# Side-chain replacements in an antibody Fv against a VapC45 PIN-like domain protein

The starting design was an antibody Fv, a pair of heavy-chain and light-chain variable domains, that could not be placed reliably on its target, a VapC45 PIN-like domain-containing protein from Caudoviricetes. All structures and effects described here came from computation, not from experiment.

Target sequence: MARHRQKPDLVDARQFTGGHENAEALLIWLKSKGCDADWVDNQSVLDIHLVERLQFIAPGSESIIRSAYRKDWIVLKGTNNWRIFSDRSFRERFEKI

Starting design: VH: EVQLVESGAEVKKPGSSVKVSCKASGGTLNFLIISWVRQAPGQGLEWMGRILRSSGTARYAQKFQGRVTITADESTSTAYMELSSLRSEDTAVYYCARNDHVGDIDIMAYWGQGTTVTVSS VL: QSALTQPASVSGSLGQSVTISCTGTSSDIGDYDYVSWYQQHPGKAPNLMIYDDLRAKGVSNRFSGSKSGNTASLTISGLQAEDEADYYCSSSDDDGKFVFGGGTKLTVL

Residues are numbered sequentially along each chain. Each trial modified the best design so far, called the template, and was compared with it.

## Light-chain Y51L

The first trial exchanged a framework tyrosine, whose contacts were unknown, for leucine. Predicted affinity fell. The variant had no dependable placement either, so contacts offered no explanation.

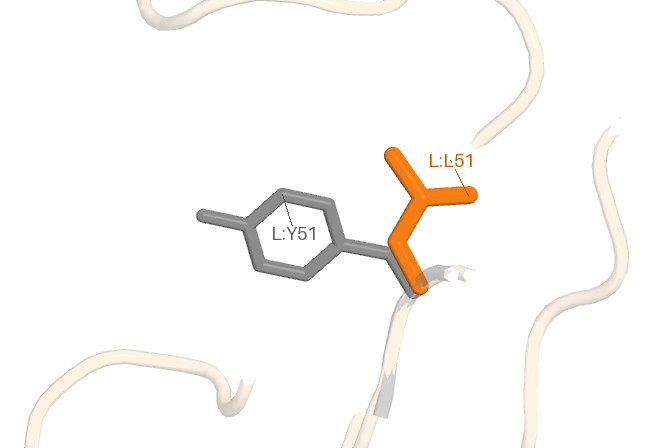
Light-chain Y51L, with the old binder laid onto the new pose, the old side chain gray and the new orange; target residues, blue in other close-ups, are too distant to appear. Each close-up shows one of several predicted models, with close polar atoms joined by dashes; a bond that most other predictions lack is treated as absent in the text.

## Heavy-chain D100P and Y110V

In CDR-H3, proline replaced an aspartate and valine a tyrosine. The pair was predicted to weaken binding. Proline restricts a loop's backbone, but neither replacement could be singled out, and the placement stayed uncertain.

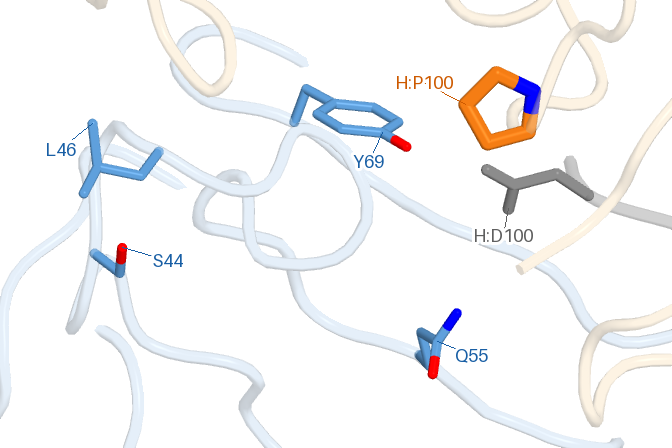
Heavy-chain D100P with target S44, L46, Q55 and Y69.

## Heavy-chain F31I

An aromatic ring in CDR-H1 gave way to a smaller, branched side chain. Predicted affinity was lower. Without a trustworthy complex, the cause remained open.

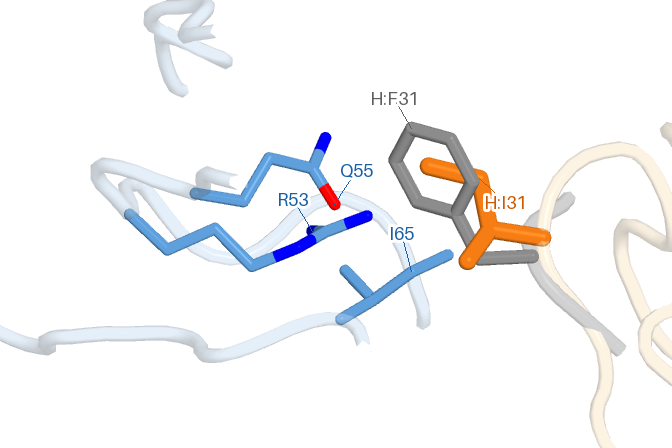
Heavy-chain F31I with target R53, Q55 and I65, the old binder laid onto the new pose.

## Heavy-chain F31M and Y110D

The same phenylalanine became a flexible methionine, while heavy-chain Y110 became an aspartate. This was predicted to diminish binding, again with no reliable contacts to interpret.

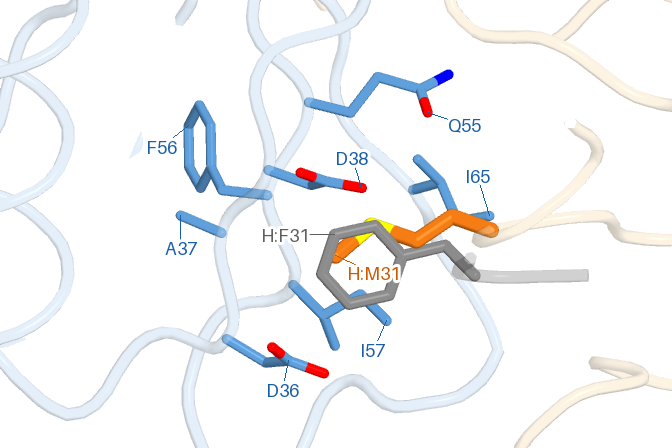
Heavy-chain F31M with target D36, A37, Q55, I57 and I65.

## Heavy-chain H101D and D104W

CDR-H3 gained a carboxylate at one position and traded one for a bulky indole at another. The combination was predicted to be damaging. Its placement was unresolved, and the starting design remained the template.

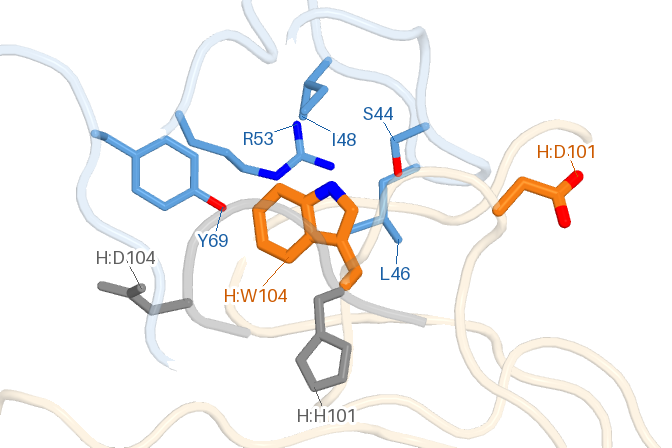
Heavy-chain H101D and D104W with target L46, R53 and Y69, the old binder laid onto the new pose.

## Heavy-chain H101F

The same histidine, its partners still unknown, was replaced by phenylalanine. Predicted affinity rose, and the variant became the template. The Fv now took a defined position, with heavy-chain F101 against target I64 and I65 and its backbone hydrogen-bonded to target S67. A nonpolar ring plausibly suited these isoleucines.

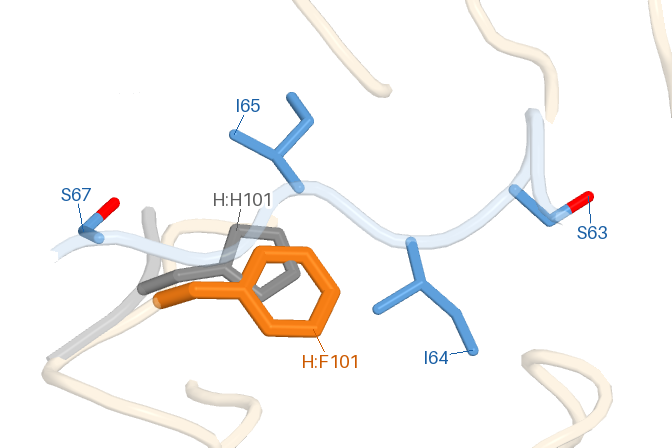
Heavy-chain H101F with target S63, I64, I65 and S67.

## Heavy-chain F101H and light-chain Y34E

Histidine replaced the ring lying against target I64 and I65, and glutamate replaced a CDR-L1 tyrosine that grazed target R83 and I84. Together they were predicted to weaken binding. The defined placement was lost, consistent with undoing the previous replacement, although the glutamate may have contributed.

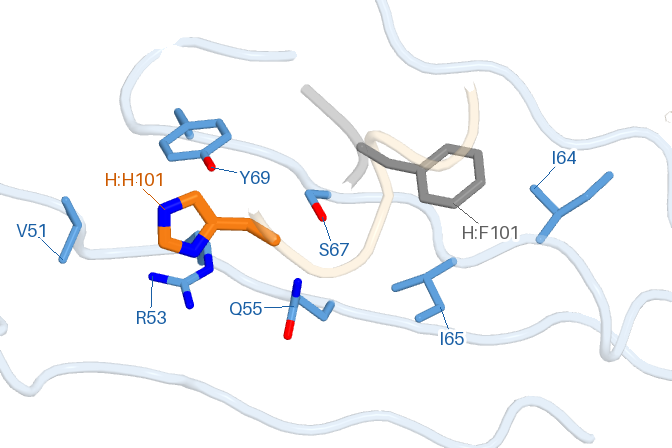
Heavy-chain F101H with target I64, I65 and S67, the variant laid onto the earlier design's pose.

## Heavy-chain F101Y

This trial added a hydroxyl to the ring beside target I64 and I65. It was predicted to be tolerated, with little change, and the template kept phenylalanine. Tyrosine preserved both the packing and the backbone hydrogen bond, suggesting that the hydroxyl added little.

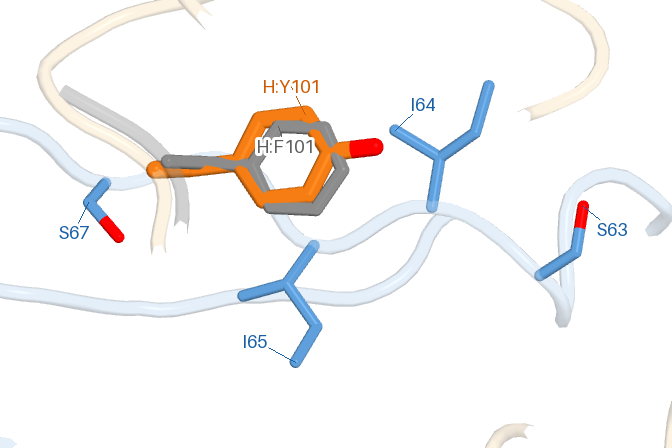
Heavy-chain F101Y with target S63, I64, I65 and S67.

## Heavy-chain I33Y and D104S

Tyrosine replaced an isoleucine resting against target S63 and I65. Serine replaced an aspartate that formed salt bridges with target R66 and R83 and a hydrogen bond to the backbone of target I84. Predicted affinity fell sharply, and the Fv could no longer be placed reliably. Crowding by the tyrosine, loss of charge pairing, or both could have been responsible.

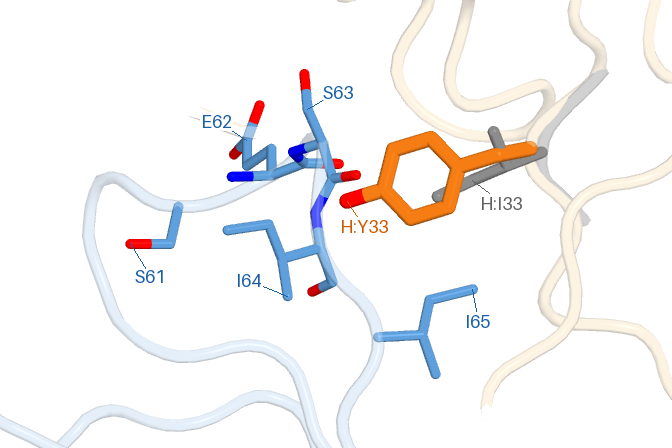
Heavy-chain I33Y with target S63, I64 and I65, the variant laid onto the earlier design's pose.

## Heavy-chain F101I

The phenylalanine touching target I64 and I65 became isoleucine. This was predicted to be very damaging, and no dependable complex remained. Since tyrosine had been tolerated, the position probably needed a flat ring more than hydrophobicity alone.

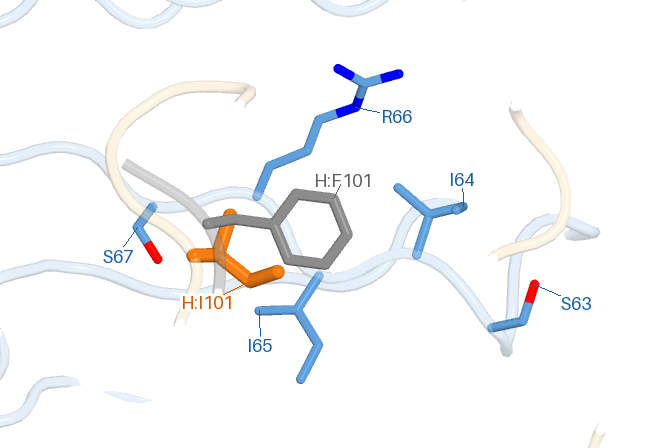
Heavy-chain F101I with target I64, I65, R66 and S67.

## Heavy-chain R50Y

Tyrosine replaced a CDR-H2 arginine that donated a hydrogen bond to the backbone of target S63. Predicted affinity was far lower, and the placement became uncertain. A rigid ring presumably could not reproduce the reach and bonding geometry of arginine.

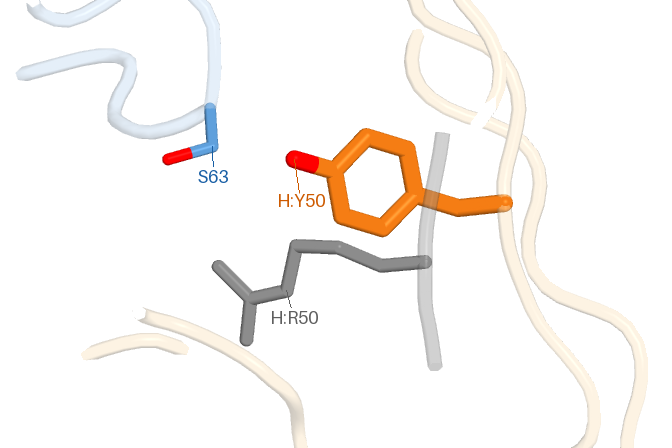
Heavy-chain R50Y with target S63.

## Heavy-chain N30K

A CDR-H1 asparagine, hydrogen-bonded to target D38, became lysine. The replacement was predicted to strengthen binding and joined heavy-chain F101 in the template. Lysine lay against target D38 and formed a salt bridge with target D36. Its length and positive charge likely complemented this acidic strand.

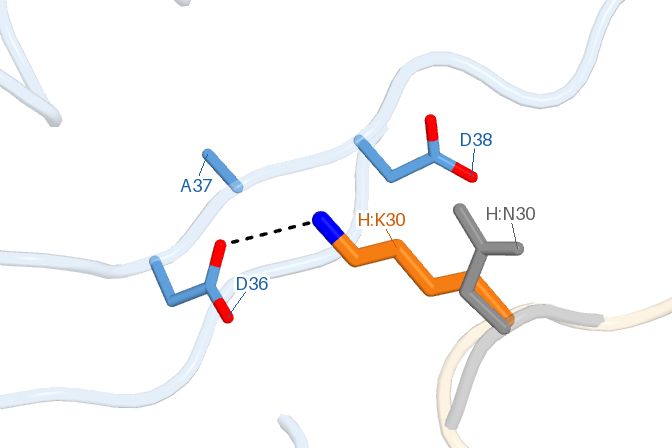
Heavy-chain N30K with target D36, A37 and D38.

## Light-chain D31W

Tryptophan replaced a CDR-L1 aspartate that had no persistent contact with the target. Predicted affinity was essentially unchanged, and the replacement was not kept. The tryptophan met target K77, R83, F85 and F94, and its backbone hydrogen-bonded to target R93. Why these additions brought no gain was unclear; a larger interface is not necessarily a better one.

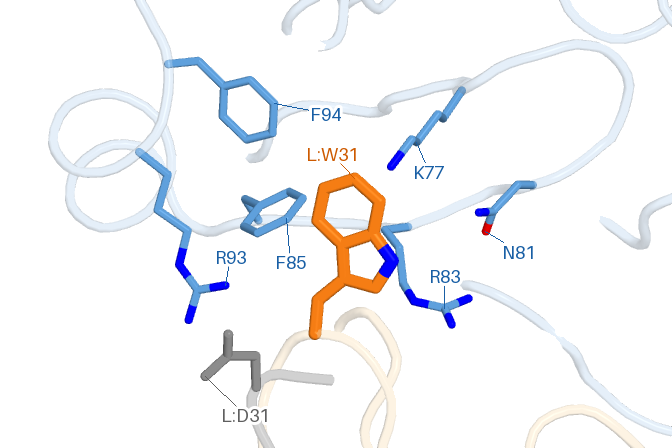
Light-chain D31W with target K77, R83, F85, R93 and F94, the old binder laid onto the new pose.

## Heavy-chain D104G

This replacement removed the side chain that engaged target R66, R83 and I84. It was predicted to diminish binding greatly. Glycine made no lasting contact, and new packing between heavy-chain Y110 and target H49 did not compensate. As a lone replacement, it pointed to the aspartate as an anchor, probably through its salt bridges and hydrogen bond.

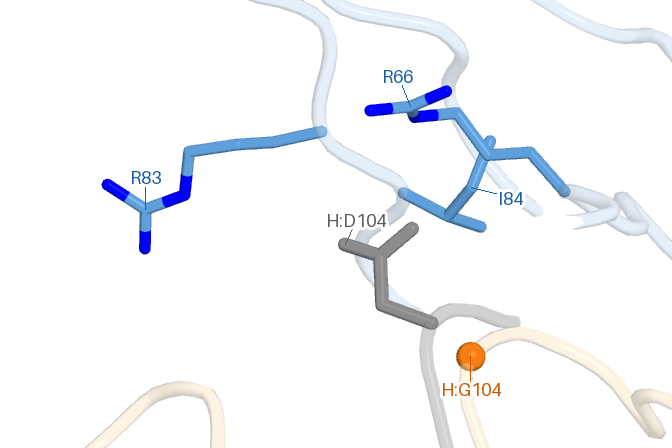
Heavy-chain D104G with target R66, R83 and I84.

## Heavy-chain G26K and F101H

Lysine replaced a CDR-H1 glycine with no regular target partner. Histidine replaced the phenylalanine, which in this template touched target I65 and bonded through its backbone to target S67. The pair was predicted to boost binding greatly, and both entered the template.

Heavy-chain K26 made no consistent contact. Heavy-chain H101 kept the phenylalanine's contacts and added a hydrogen bond from its backbone to target Y69. In CDR-H2, heavy-chain R50, L52 and T57 gained contacts with target S63, while the latter two each lost an interaction with target E62. Histidine had fared worse than phenylalanine before either lysine was present, so its effect may have depended on context. Neither replacement could be credited alone, and the contacts did not fully explain so large a gain.

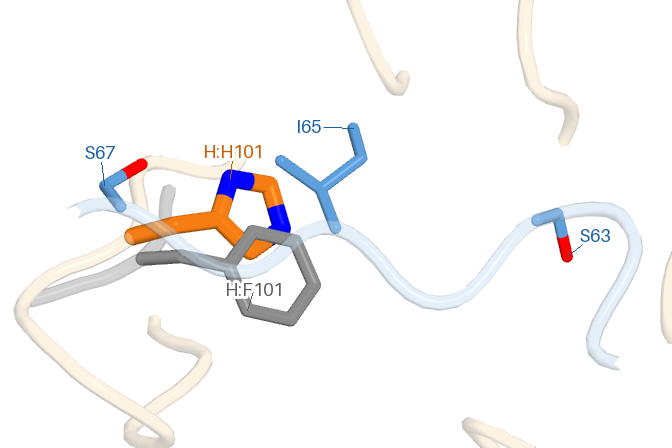
Heavy-chain F101H with target S63, I65 and S67.

## Heavy-chain K30H and D104E

Histidine replaced the lysine paired with target D36, and glutamate replaced the aspartate paired with target R66 and R83. Predicted affinity fell steeply. The histidine offered target D36 a hydrogen bond in place of a salt bridge, while the glutamate held target R83 and I84 but lost R66. Some contacts with target S63 also disappeared, and heavy-chain R98 approached the like-charged target R53. Poorer charge pairing was a likely cause, though it could not be apportioned between the replacements.

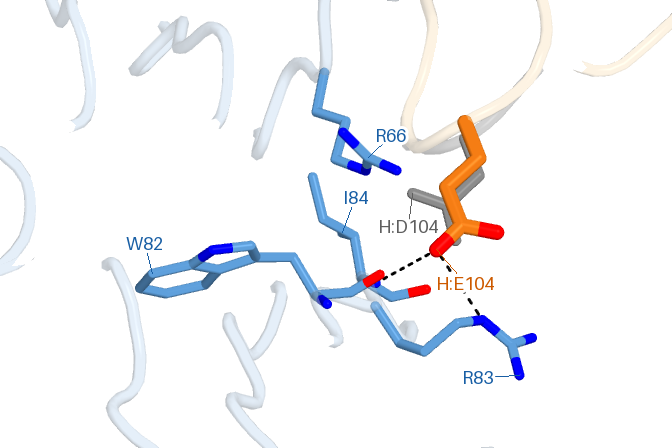
Heavy-chain D104E with target R66, W82, R83 and I84.

## Heavy-chain F31I and D104G

Isoleucine replaced the ring nestled among target D36, A37, Q55, I57 and I65, and glycine replaced the aspartate bridging target R66 and R83. The combination was predicted to weaken binding severely and left no reliable placement. Each replacement had been unfavorable alone in an earlier template, so both may have contributed.

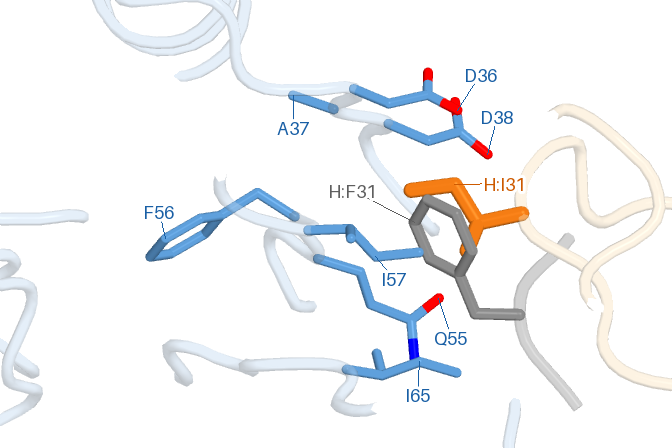
Heavy-chain F31I with target D36, A37, Q55, I57 and I65.

## The resulting design

The best design of the series came from the heavy-chain G26K and F101H trial. With histidine restored, it differed from the start only by heavy-chain G26K and N30K, yet its predicted affinity was far higher and its interface was modelled with confidence.

Final design: VH: EVQLVESGAEVKKPGSSVKVSCKASKGTLKFLIISWVRQAPGQGLEWMGRILRSSGTARYAQKFQGRVTITADESTSTAYMELSSLRSEDTAVYYCARNDHVGDIDIMAYWGQGTTVTVSS VL: QSALTQPASVSGSLGQSVTISCTGTSSDIGDYDYVSWYQQHPGKAPNLMIYDDLRAKGVSNRFSGSKSGNTASLTISGLQAEDEADYYCSSSDDDGKFVFGGGTKLTVL

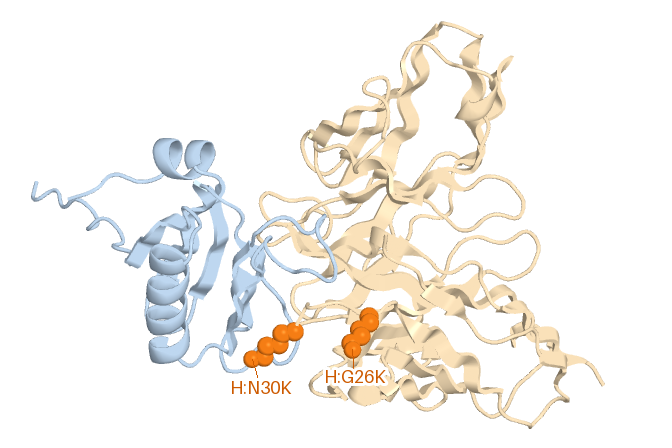
The whole final complex, with the target pale blue, the binder pale orange and side chains that differ from the start as orange spheres.

## What the target wants from a binder

The predictions favored an interface carried by the heavy chain, with well-matched charges at two sites: lysine at heavy-chain 30 for target D36, and aspartate at heavy-chain 104 for target R66 and R83. They also favored heavy-chain F31 against target I57 and I65, and heavy-chain R50 as a hydrogen-bond donor to target S63. Heavy-chain 101 did best with a flat ring beside target I65. Phenylalanine and tyrosine were comparable, while histidine succeeded only alongside heavy-chain K26 and K30.

Other modelled contacts were not tested individually. These included salt bridges from heavy-chain R59 to target E62 and from heavy-chain D100 to target R53. Heavy-chain L29 lay against target V40 and L50, heavy-chain I33 against target I65, and light-chain Y32 against target R83.

The predictions argued against removing the aspartate at heavy-chain 104, placing isoleucine at heavy-chain 31 or 101, or placing tyrosine at heavy-chain 50. Extra bulk at light-chain 31 brought no predicted benefit, whereas the favored design combined complementary charges with ring packing around target I65.